# Fitting an antibody to L-rhamnose mutarotase

A tryptophan on a helix is the landmark of this site on L-rhamnose mutarotase from *Burkholderia orbicola*. Around it lie nonpolar side chains from helices and strands, several charged residues and a loop containing two prolines. The binder is an antibody Fv.

Target sequence: METIAFRMHLHPGKRDEYRRRHDAIWPELADALRAAGISDYWIFLDDDTHHLFAVLKRPADHRIAQLAETDVMRRWWAYMADLMATGPDGRPVEKALEPMFHLE

Starting design: VH: EVQLVESGGGLVQPGGSLRLSCAASGFDIFYSDMNWVRQAPGKGLEWVANIRGEDDSTYYVDSVRGRFTISRDNAKNSLYLQMNSLRAEDTAVYYCARTFHFMFSDDDHYFDYWGQGTLVTVSS VL: DIQMTQSPSTLSASVGDRVTITCRASQSISNKLAWYQQKPRKAPKLLIYKASLLKSGVPSRFSGSGSGTEFTLTISSLQPDDFATYYCQQAVSLPLTFGGGTKVEIK

The predicted pose of the binder on its target:
């Protein structure tokens, strides 16, 4: 089981809408995330910078690569694309974060 | 819609310098890990250099470290390779390539978009 | 550095044939392998990443398999557009390294 973190970029003024859409996360998407091995998935907002910080756990044999190619994941990205910075394929721009400290 | 267009190749003598450019369109180069990959005539592919998105950390293959400098200009959406102290073994087609970042920022490096390449010939 | 060894270096085949190309890494790279197609005087094109995932727009006759140190690219029914050189690439650590290439020629 490993913990990973990354950040994404929310557009200014989209905080409430971003939260509302995740509060109503599609059951199919939630199921797909769990089936890929994702657990303990948190997204935090630094509203001063509009950075979203995501932390999640995944096993060594996770299926996140397969998740990225699913219809539900692609539909979610398209649905969320108006709120955040995206690449040319509509996926959120991400920046990997290095683990600096872990206290058990 | 994504395009990468290299320029600046040519004939140069050993010890000389060239600056390669890569104009990007259809995406914001600021967020992307960008690379130079070269191919000597009739040979295979060799990764040369990488510049990371956002923080501009740079990495080089050993054979070019200290001689080549990768950089970018976000305002022009362009990538550069400054090549100094050129040697005959640097003769190649040079491709500009974007790293395809997989979901959740794995450390994998795949190249999903490539330019057409620009030829650099180092010959006396 | 991780060395990538491709075989065969050249392969002759006819339209409709099943073609298999192999790639071996000098140490485990998990599933972090890419396959590229390159036609003469053209840039490489990404076909497969994560050893087995097809890049969007790549025909389904292409498939990849393997993990650890041994990987294969398969073309189930070779088409005229598939005569090209194919390269594997380990995607796990710098310096990134490619196999020597496999040229697929018309028989």
């Amino acid at each position: 089981m490993e913990t990973i973190a990354f950040r994404m970029h929310l557009h200014p003024g989209k905080r409430d809408e971003y939260r509302r859409r995740h509060d109503a996360i599609w059951p199919e998407l939630a199921d797909a995330l769990r089936a890929a091995g994702i657990s303990d998935y948190w997204i935090f907002l630094d509203d001063d910078t509009h950075h979203l910080f995501a932390v999640l756990k995944r096993p060594a044999d996770h299926r996140i690569a397969q998740l990225a190619e699913t219809d539900v994941m692609r539909r979610w990205w398209a649905y969320m694309a108006d709120l955040m910075a995206t690449g040319p394929d509509g996926r959120p721009v991400e920046k990997a974060l290095e683990p600096m400290f872990h206290l058990e | 819609e994504v395009q990468l267009v290299e320029s600046g190749g040519g004939l140069v003598q050993p010890g000389g310098s060239l600056r390669l450019s890569c104009a990007a369109s259809g995406f914001d180069i600021f967020y992307s890990d960008m690379n130079w990959v070269r191919q000597a005539p009739g040979k295979g592919l060799e990764w040369v250099a990488n510049i990371r998105g956002e923080d501009d950390s740079t990495y080089y293959v050993d054979s070019v470290r200290g001689r080549f400098t990768i950089s970018r200009d976000n305002a022009k959406n362009s990538l550069y390779l400054q090549m100094n102290s050129l040697r005959a073994e640097d003769t190649a087609v040079y491709y500009c390539a974007r790293t395809f970042h997989f979901m959740f920022s794995d450390d994998d490096h795949y190249f999903d978009y490539w330019g057409q390449g620009t030829l650099v010939t180092v010959s006396s | 550095d991780i060395q990538m060894t491709q075989s065969p270096s050249t392969l002759s085949a006819s339209v409709g044939d099943r073609v298999t190309i192999t790639c071996r890494a000098s140490q485990s790279i998990s599933n972090k392998l890419a396959w590229y197609q390159q036609k003469p005087r053209k840039a490489p094109k990404l076909l497969i990443y994560k050893a087995s995932l097809l890049k969007s727009g790549v025909p389904s006759r292409f498939s990849g398999s393997g993990s650890g140190t041994e990987f294969t690219l398969t073309i189930s029914s070779l088409q005229p557009d598939d005569f090209a050189t194919y390269y594997c690439q380990q995607a796990v650590s710098l310096p990134l390294t490619f196999g020597g290439g496999t040229k697929v020629e018309i028989k």

Every structure and outcome here is a computed prediction, with no binding experiment behind it. Residues are numbered sequentially along each chain, not by an antibody scheme. Each mutant is built on and compared with the working design, the best one so far.

## 1. Heavy-chain R52E

How does R52E, in CDR-H2, compare with the starting design?

It is predicted to outperform it. Heavy-chain Arg52 holds a positive charge close to target Lys95, whereas glutamate forms a salt bridge with that lysine. Heavy-chain Ser105 also gains contact with target Phe6. Turning repulsion into attraction is the likely benefit, and this mutant becomes the working design.

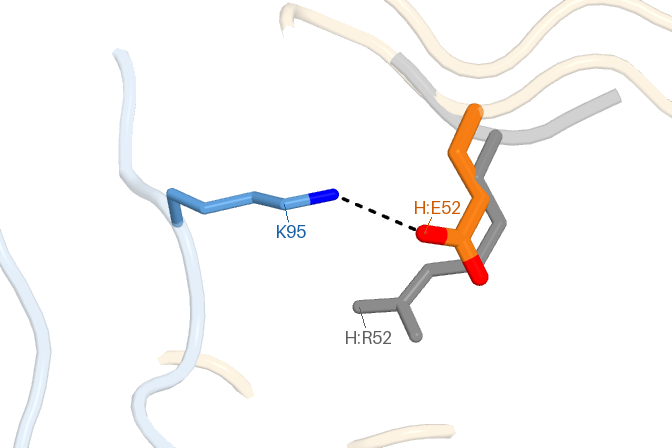
Heavy-chain R52E beside target Lys95, with the old side chain in gray, the new one in orange and the target in blue. In every panel, a dashed line is a polar contact in that particular model; the text goes by what most predictions agree on, which may be fewer bonds.

## 2. Heavy-chain Y113V

In what direction, if any, does Y113V in CDR-H3 move binding?

Sharply downward, by prediction. Heavy-chain Tyr113 only grazes target Pro88, and the valine mutant cannot be placed reliably on the target. So slight a contact does not explain the loss, though the ring may support the shape of CDR-H3. Tyrosine stays.

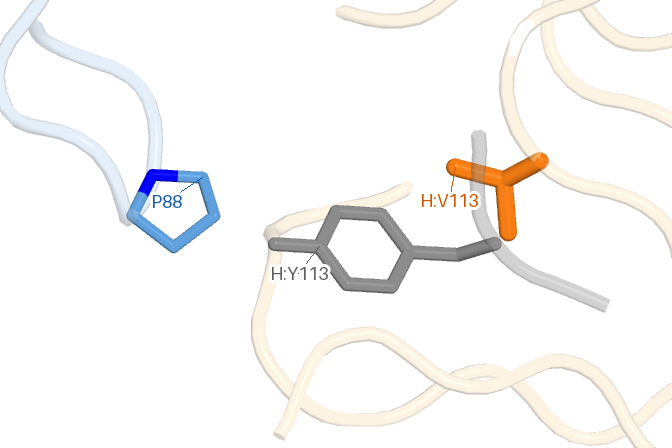
Heavy-chain Y113V with target Pro88.

## 3. Heavy-chain G53P/R98W

True or false: pairing G53P in CDR-H2 with R98W in CDR-H3 strengthens binding?

False; predicted binding gets weaker. Heavy-chain Gly53 makes a backbone hydrogen bond to target Lys95, which proline hardly reaches. Heavy-chain Arg98 rests against target Pro88, and tryptophan extends that contact to Gly87.

Elsewhere, heavy-chain Tyr113 settles against target Pro88, and light-chain Lys55 comes near the like charge of target Arg91. Heavy-chain Phe102 and Ser105 lose target Ala65 and Phe6, respectively. The missing hydrogen bond and new repulsion are plausible costs, but this mutant cannot separate the two substitutions. Neither is kept.

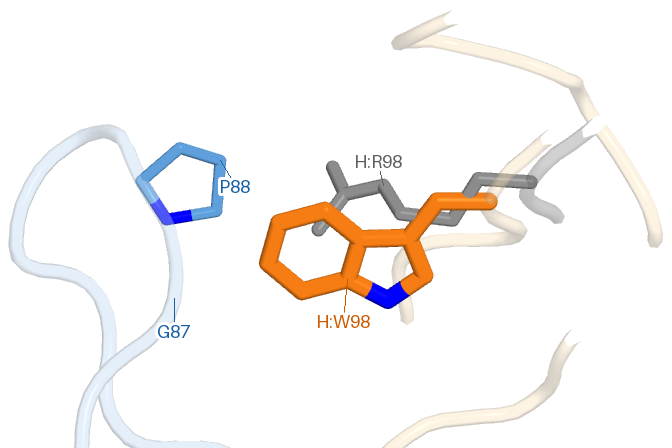
Heavy-chain R98W with target Gly87 and Pro88.

## 4. Heavy-chain F27Y/S105G

What is the call on F27Y in CDR-H1 with S105G in CDR-H3: keep, cut or indifferent?

Keep; modelled binding improves. Either ring at heavy-chain position 27 lies against target Pro88. Glycine at heavy-chain position 105 gives up serine's packing with target Phe6 and Ala96 but retains the backbone hydrogen bond to Glu94.

The neighbours shift too. Heavy-chain Met103 leaves target Ala68 and Met73 for Arg91, Pro92 and Glu94, and heavy-chain Phe104 loses target Leu56. Glycine's flexibility may let CDR-H3 seat more comfortably, although neither substitution can be credited alone. Both join the working design.

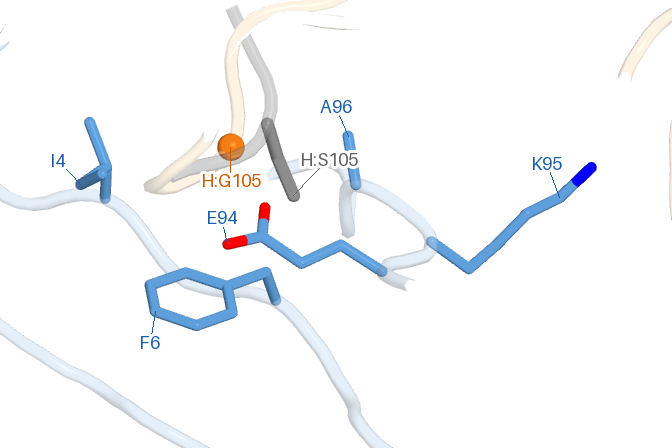
Heavy-chain S105G with target Phe6, Glu94 and Ala96.

## 5. Heavy-chain M103L

How does M103L, in CDR-H3, measure up against the working design?

It is expected to match it. Leucine touches the same target residues as methionine: Trp77, Arg91, Pro92 and Glu94. One medium-sized nonpolar side chain appears to serve as well as another. With nothing gained, methionine remains.

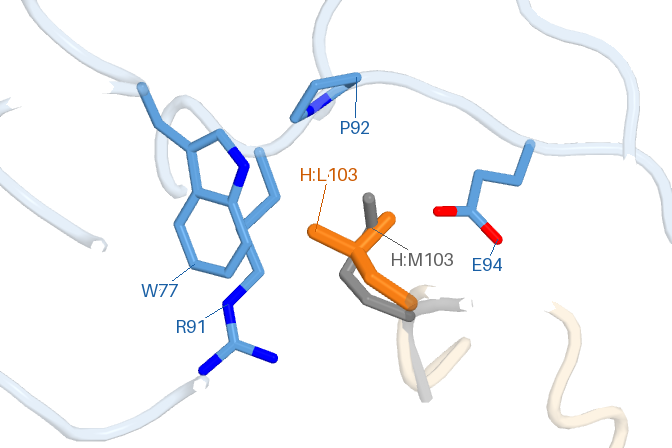
Heavy-chain M103L among target Trp77, Arg91, Pro92 and Glu94.

## 6. Heavy-chain Y31I

Which way, if either, does Y31I in CDR-H1 shift binding?

The computed direction is steeply downward. Heavy-chain Tyr31 spans target His9, Ala85 and Val93, while isoleucine misses Ala85. Heavy-chain Val2, Tyr27 and Arg98 all lose target Pro88 as well.

New contacts appear, with heavy-chain Glu54 hydrogen-bonding to target His51 and heavy-chain Met103 meeting target Leu67 and Ala68, but they do not compensate. The long, flat ring seems to hold this side of the antibody in place as a shorter, branched side chain cannot. The substitution is dropped.

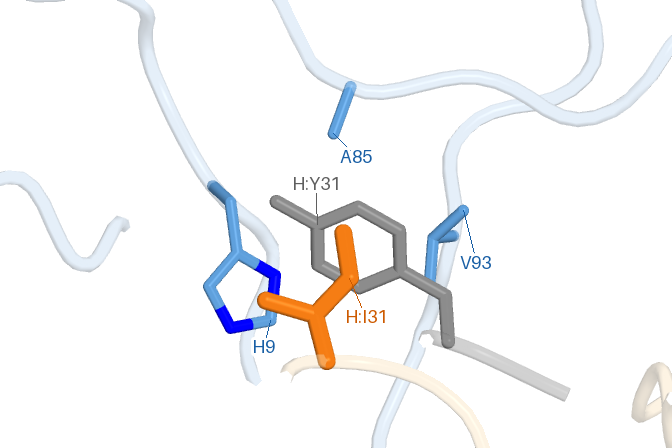
Heavy-chain Y31I with target His9, Ala85 and Val93.

## 7. Heavy-chain F102L

True or false: F102L in CDR-H3 tightens binding?

True; binding is predicted to improve. Heavy-chain Phe102 lies against target Ala65, whereas leucine merely brushes target Glu94. These contacts do not account for the gain; perhaps the smaller side chain is easier for the loop to accommodate. F102L is carried forward with R52E and F27Y/S105G.

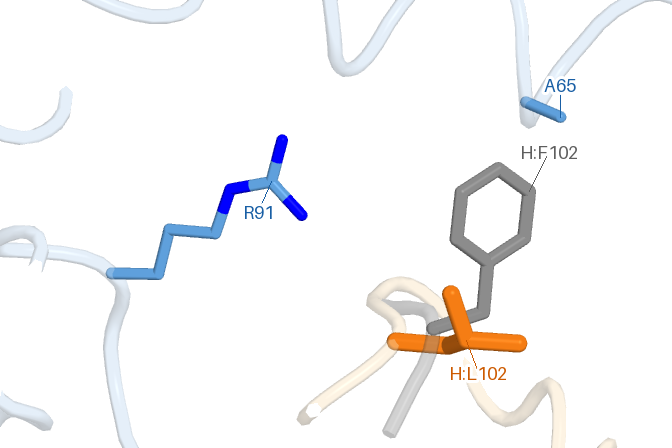
Heavy-chain F102L with target Ala65 and Arg91.

## 8. Heavy-chain L102N/F104I

Keep, cut or indifferent: where does the CDR-H3 pair L102N/F104I fall?

Cut; expected binding is far worse. Heavy-chain Phe104 fills a pocket formed by target Phe6, Leu33, Ile38, Tyr41, Ile64, Leu67, Met73 and Trp77, and makes a backbone hydrogen bond to Glu94. Isoleucine loses that bond and touches only target Phe6 and Glu94.

At heavy-chain position 102, asparagine replaces a faint contact with target Glu94 by a backbone hydrogen bond to Arg91. Heavy-chain Met103 moves from target Trp77, Arg91 and Pro92 to His62, Ile64 and Ala65. Withdrawal from the hydrophobic pocket is a likely cause, though either substitution could contribute.

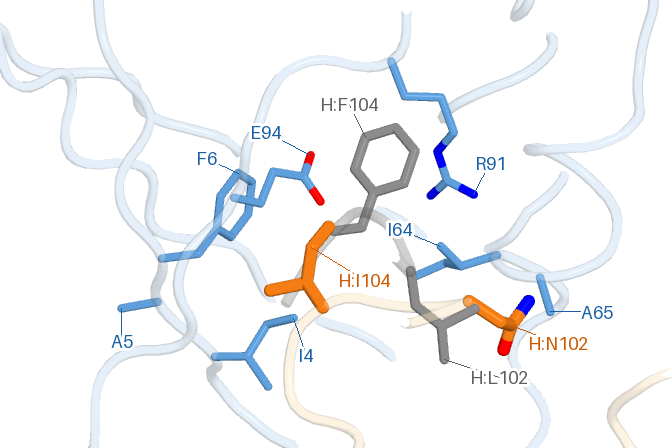
Heavy-chain L102N/F104I with target Phe6, Ile64, Ala65, Arg91 and Glu94.

## 9. Heavy-chain F100Y

How does F100Y, in CDR-H3, affect the working design?

It is predicted to make no real difference. Both rings lean on target Arg91, and tyrosine adds a hydrogen bond to it. Such a bond may bring little because both partners give up bonds to water to form it. Phenylalanine is retained.

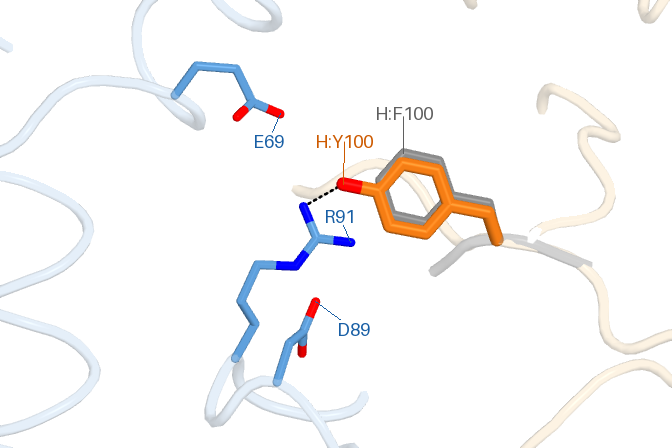
Heavy-chain F100Y with target Glu69, Asp89 and Arg91.

## 10. Heavy-chain G53P

In what direction, if any, does G53P move binding on its own?

Far downward, according to the prediction. The backbone hydrogen bond from heavy-chain Gly53 to target Lys95 again gives way to a glancing touch. Proline restricts the backbone and may deny CDR-H2 the shape that bond requires.

This time the loss belongs to G53P alone. It does not show that R98W softens the damage in mutant 3, since the working design has changed in between. Glycine stays.

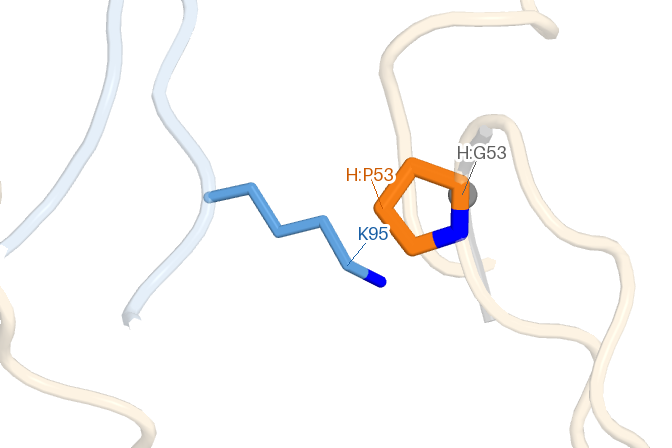
Heavy-chain G53P beside target Lys95.

## 11. Heavy-chain F104L

True or false: F104L in CDR-H3 makes binding stronger?

False; modelled binding weakens. Leucine keeps the backbone hydrogen bond to target Glu94, still touches Phe6, Ile38 and Ile64, and adds Leu56. However, it lacks the ring's contacts with target Leu33, Tyr41, Leu67, Met73 and Trp77. Heavy-chain Met103 also trades target Arg91, Pro92 and Glu94 for Met73.

Both aliphatic replacements at heavy-chain position 104 reach less of the pocket, which suggests that it needs the size and shape of a ring as well as hydrophobicity. The substitution is discarded.

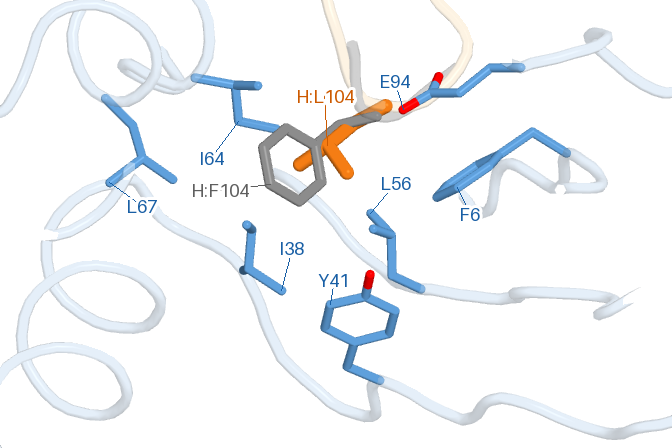
Heavy-chain F104L with target Phe6, Ile38, Tyr41, Leu56, Ile64, Leu67 and Glu94.

## 12. Heavy-chain F100L

What is the call on F100L in CDR-H3: keep, cut or indifferent?

Indifferent; predicted binding is flat. Heavy-chain Phe100 rests on target Arg91, while leucine finds no lasting partner on the target. Neither adding a hydrogen bond nor removing the packing changes the outcome, so this contact appears to bear little load. The working design is unchanged.

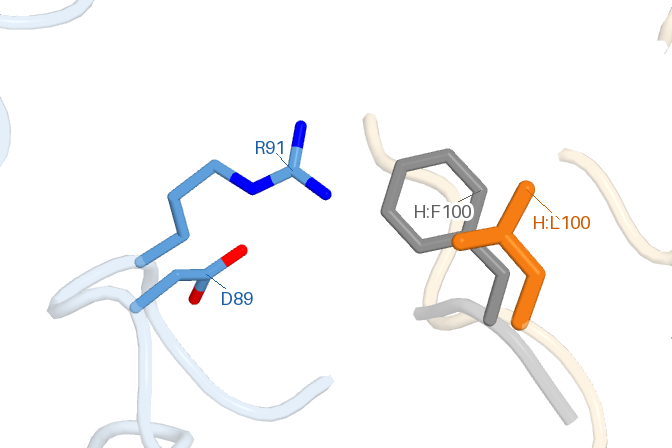
Heavy-chain F100L with target Asp89 and Arg91.

## 13. Heavy-chain M103K

How does M103K, in CDR-H3, fare against the working design?

It is expected to underperform. Like methionine, lysine lies along target Trp77, Arg91 and Glu94, and it exchanges packing against Pro92 for a hydrogen bond to that residue's backbone. It also brings a positive charge near target Arg91. Repulsion and partial burial of the charge plausibly cost more than the bond returns, and methionine stays.

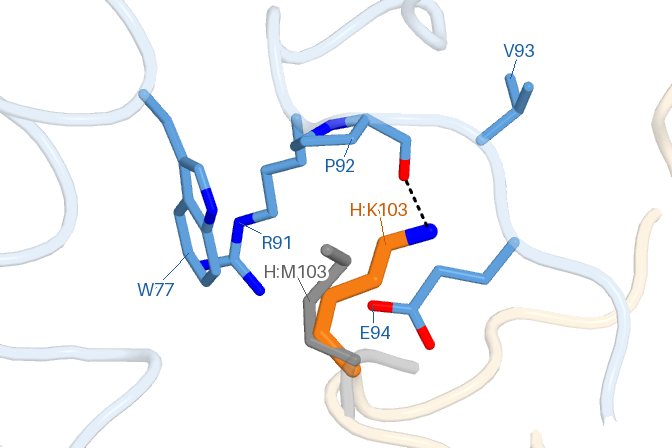
Heavy-chain M103K with target Trp77, Arg91, Pro92, Val93 and Glu94.

## 14. Heavy-chain M103P

Which way, if either, does M103P at the same CDR-H3 position move binding?

Neither; computed binding stays about level. Proline keeps methionine's contact with target Trp77 and adds Ala68, but lets go of Arg91, Pro92 and Glu94. Heavy-chain Phe104 gains target Leu56, while heavy-chain Asp106 loses its salt bridge to target Arg58.

Methionine, leucine and proline all offer target Trp77 an uncharged, nonpolar surface, which may be what counts here. Lacking an advantage, proline is not adopted.

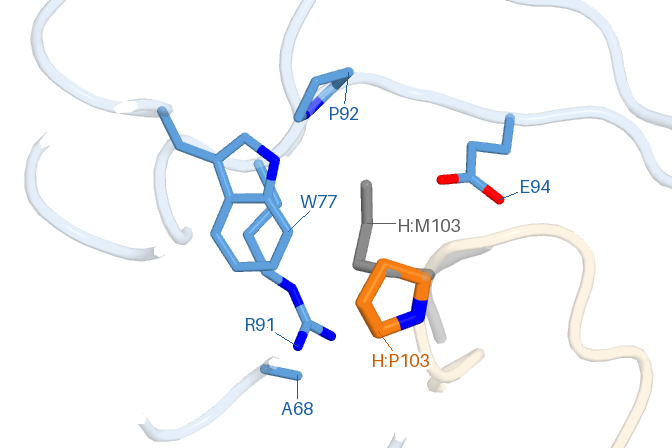
Heavy-chain M103P with target Ala68, Trp77, Arg91, Pro92 and Glu94.

## 15. Heavy-chain D106Y

True or false: D106Y in CDR-H3 improves binding?

False; binding is expected to weaken. Heavy-chain Asp106 forms a salt bridge with target Arg58. Tyrosine instead lies against target His62, Ile64 and Ala65, hydrogen-bonding to His62 and the backbone of Ala65.

The lost charge pair may contribute, but mutant 14 loses it too without a net penalty, so it is unlikely to be the whole explanation. The ring's bulk may also suit this spot poorly. Aspartate is retained.

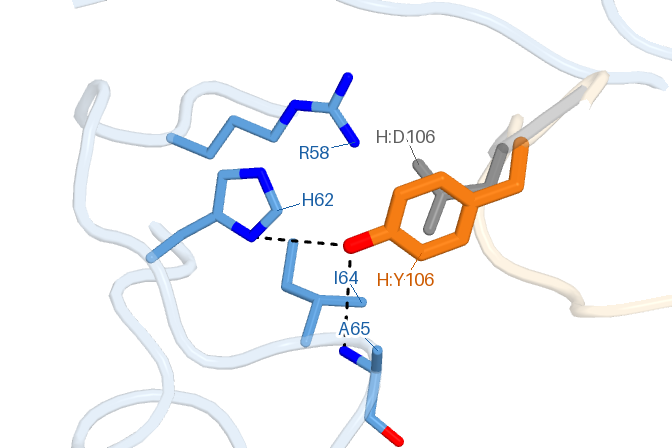
Heavy-chain D106Y with target Arg58, His62, Ile64 and Ala65.

## 16. Heavy-chain F100W/H101Y

Keep, cut or indifferent: what of the CDR-H3 pair F100W/H101Y?

Indifferent; modelled binding hardly changes. Tryptophan at heavy-chain position 100 leans on target Arg91, as phenylalanine does. Heavy-chain His101 touches target Pro92, Val93 and Glu94 and hydrogen-bonds to the backbones of Pro92 and Glu94, whereas tyrosine only skims Arg91. Heavy-chain Phe104 picks up target Leu56.

The contacts do not explain why losing the histidine's bonds costs so little, and the two substitutions could be offsetting each other. Neither is carried forward.

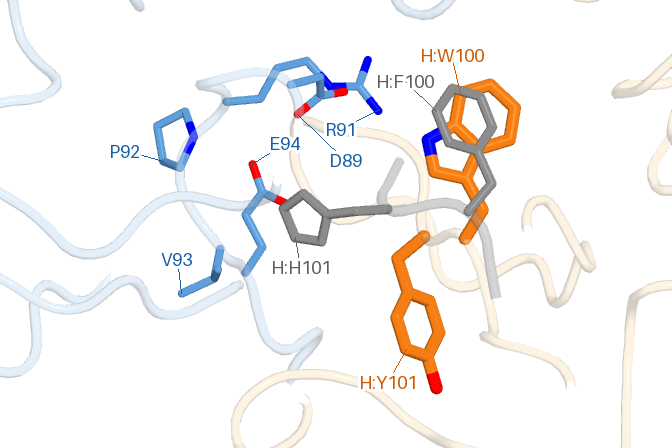
Heavy-chain F100W/H101Y with target Asp89, Arg91, Pro92, Val93 and Glu94.

## What this target wants from a binder

The best design overall carries heavy-chain F27Y/R52E/F102L/S105G and an unchanged light chain. It is predicted to bind far better than the starting design, with moderate confidence in the modelled interface.

Final design: VH: EVQLVESGGGLVQPGGSLRLSCAASGYDIFYSDMNWVRQAPGKGLEWVANIEGEDDSTYYVDSVRGRFTISRDNAKNSLYLQMNSLRAEDTAVYYCARTFHLMFGDDDHYFDYWGQGTLVTVSS VL: DIQMTQSPSTLSASVGDRVTITCRASQSISNKLAWYQQKPRKAPKLLIYKASLLKSGVPSRFSGSGSGTEFTLTISSLQPDDFATYYCQQAVSLPLTFGGGTKVEIK

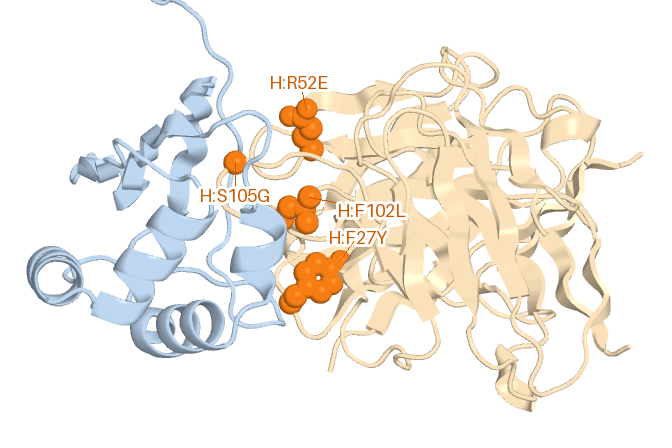
The whole final complex, with the target in pale blue, the binder in pale orange and the side chains that differ from the start as orange spheres.

The predictions favor an aromatic anchor in CDR-H3, with heavy-chain Phe104 in the pocket lined by target Phe6, Tyr41, Trp77 and their nonpolar neighbours. Around it, they favor leucine over phenylalanine at heavy-chain position 102, a nonpolar side chain at 103, and aspartate over tyrosine at 106, facing target Arg58. Heavy-chain Gly105 and Tyr27 are supported only as a pair, while heavy-chain position 100 accepts several aromatic or aliphatic side chains.

In CDR-H2, they favor acidic side chains opposite the target's basic ones. Heavy-chain Glu52 and Asp55 pair with target Lys95, and heavy-chain Glu54 with target Arg7, though only the first is tested by substitution. Heavy-chain Gly53 supplies a backbone hydrogen bond to the same lysine. Tyrosine is preferred at heavy-chain position 31, across target His9, Ala85 and Val93, and at heavy-chain position 113 despite its scant contact. Light-chain Tyr49, Lys50 and Leu53 add untested contacts with target Glu69 and Ala65.

The predictions disfavor positive charge at heavy-chain positions 52 and 103, proline at 53, and the smaller aliphatic side chains tried in place of the rings at 31, 104 and 113.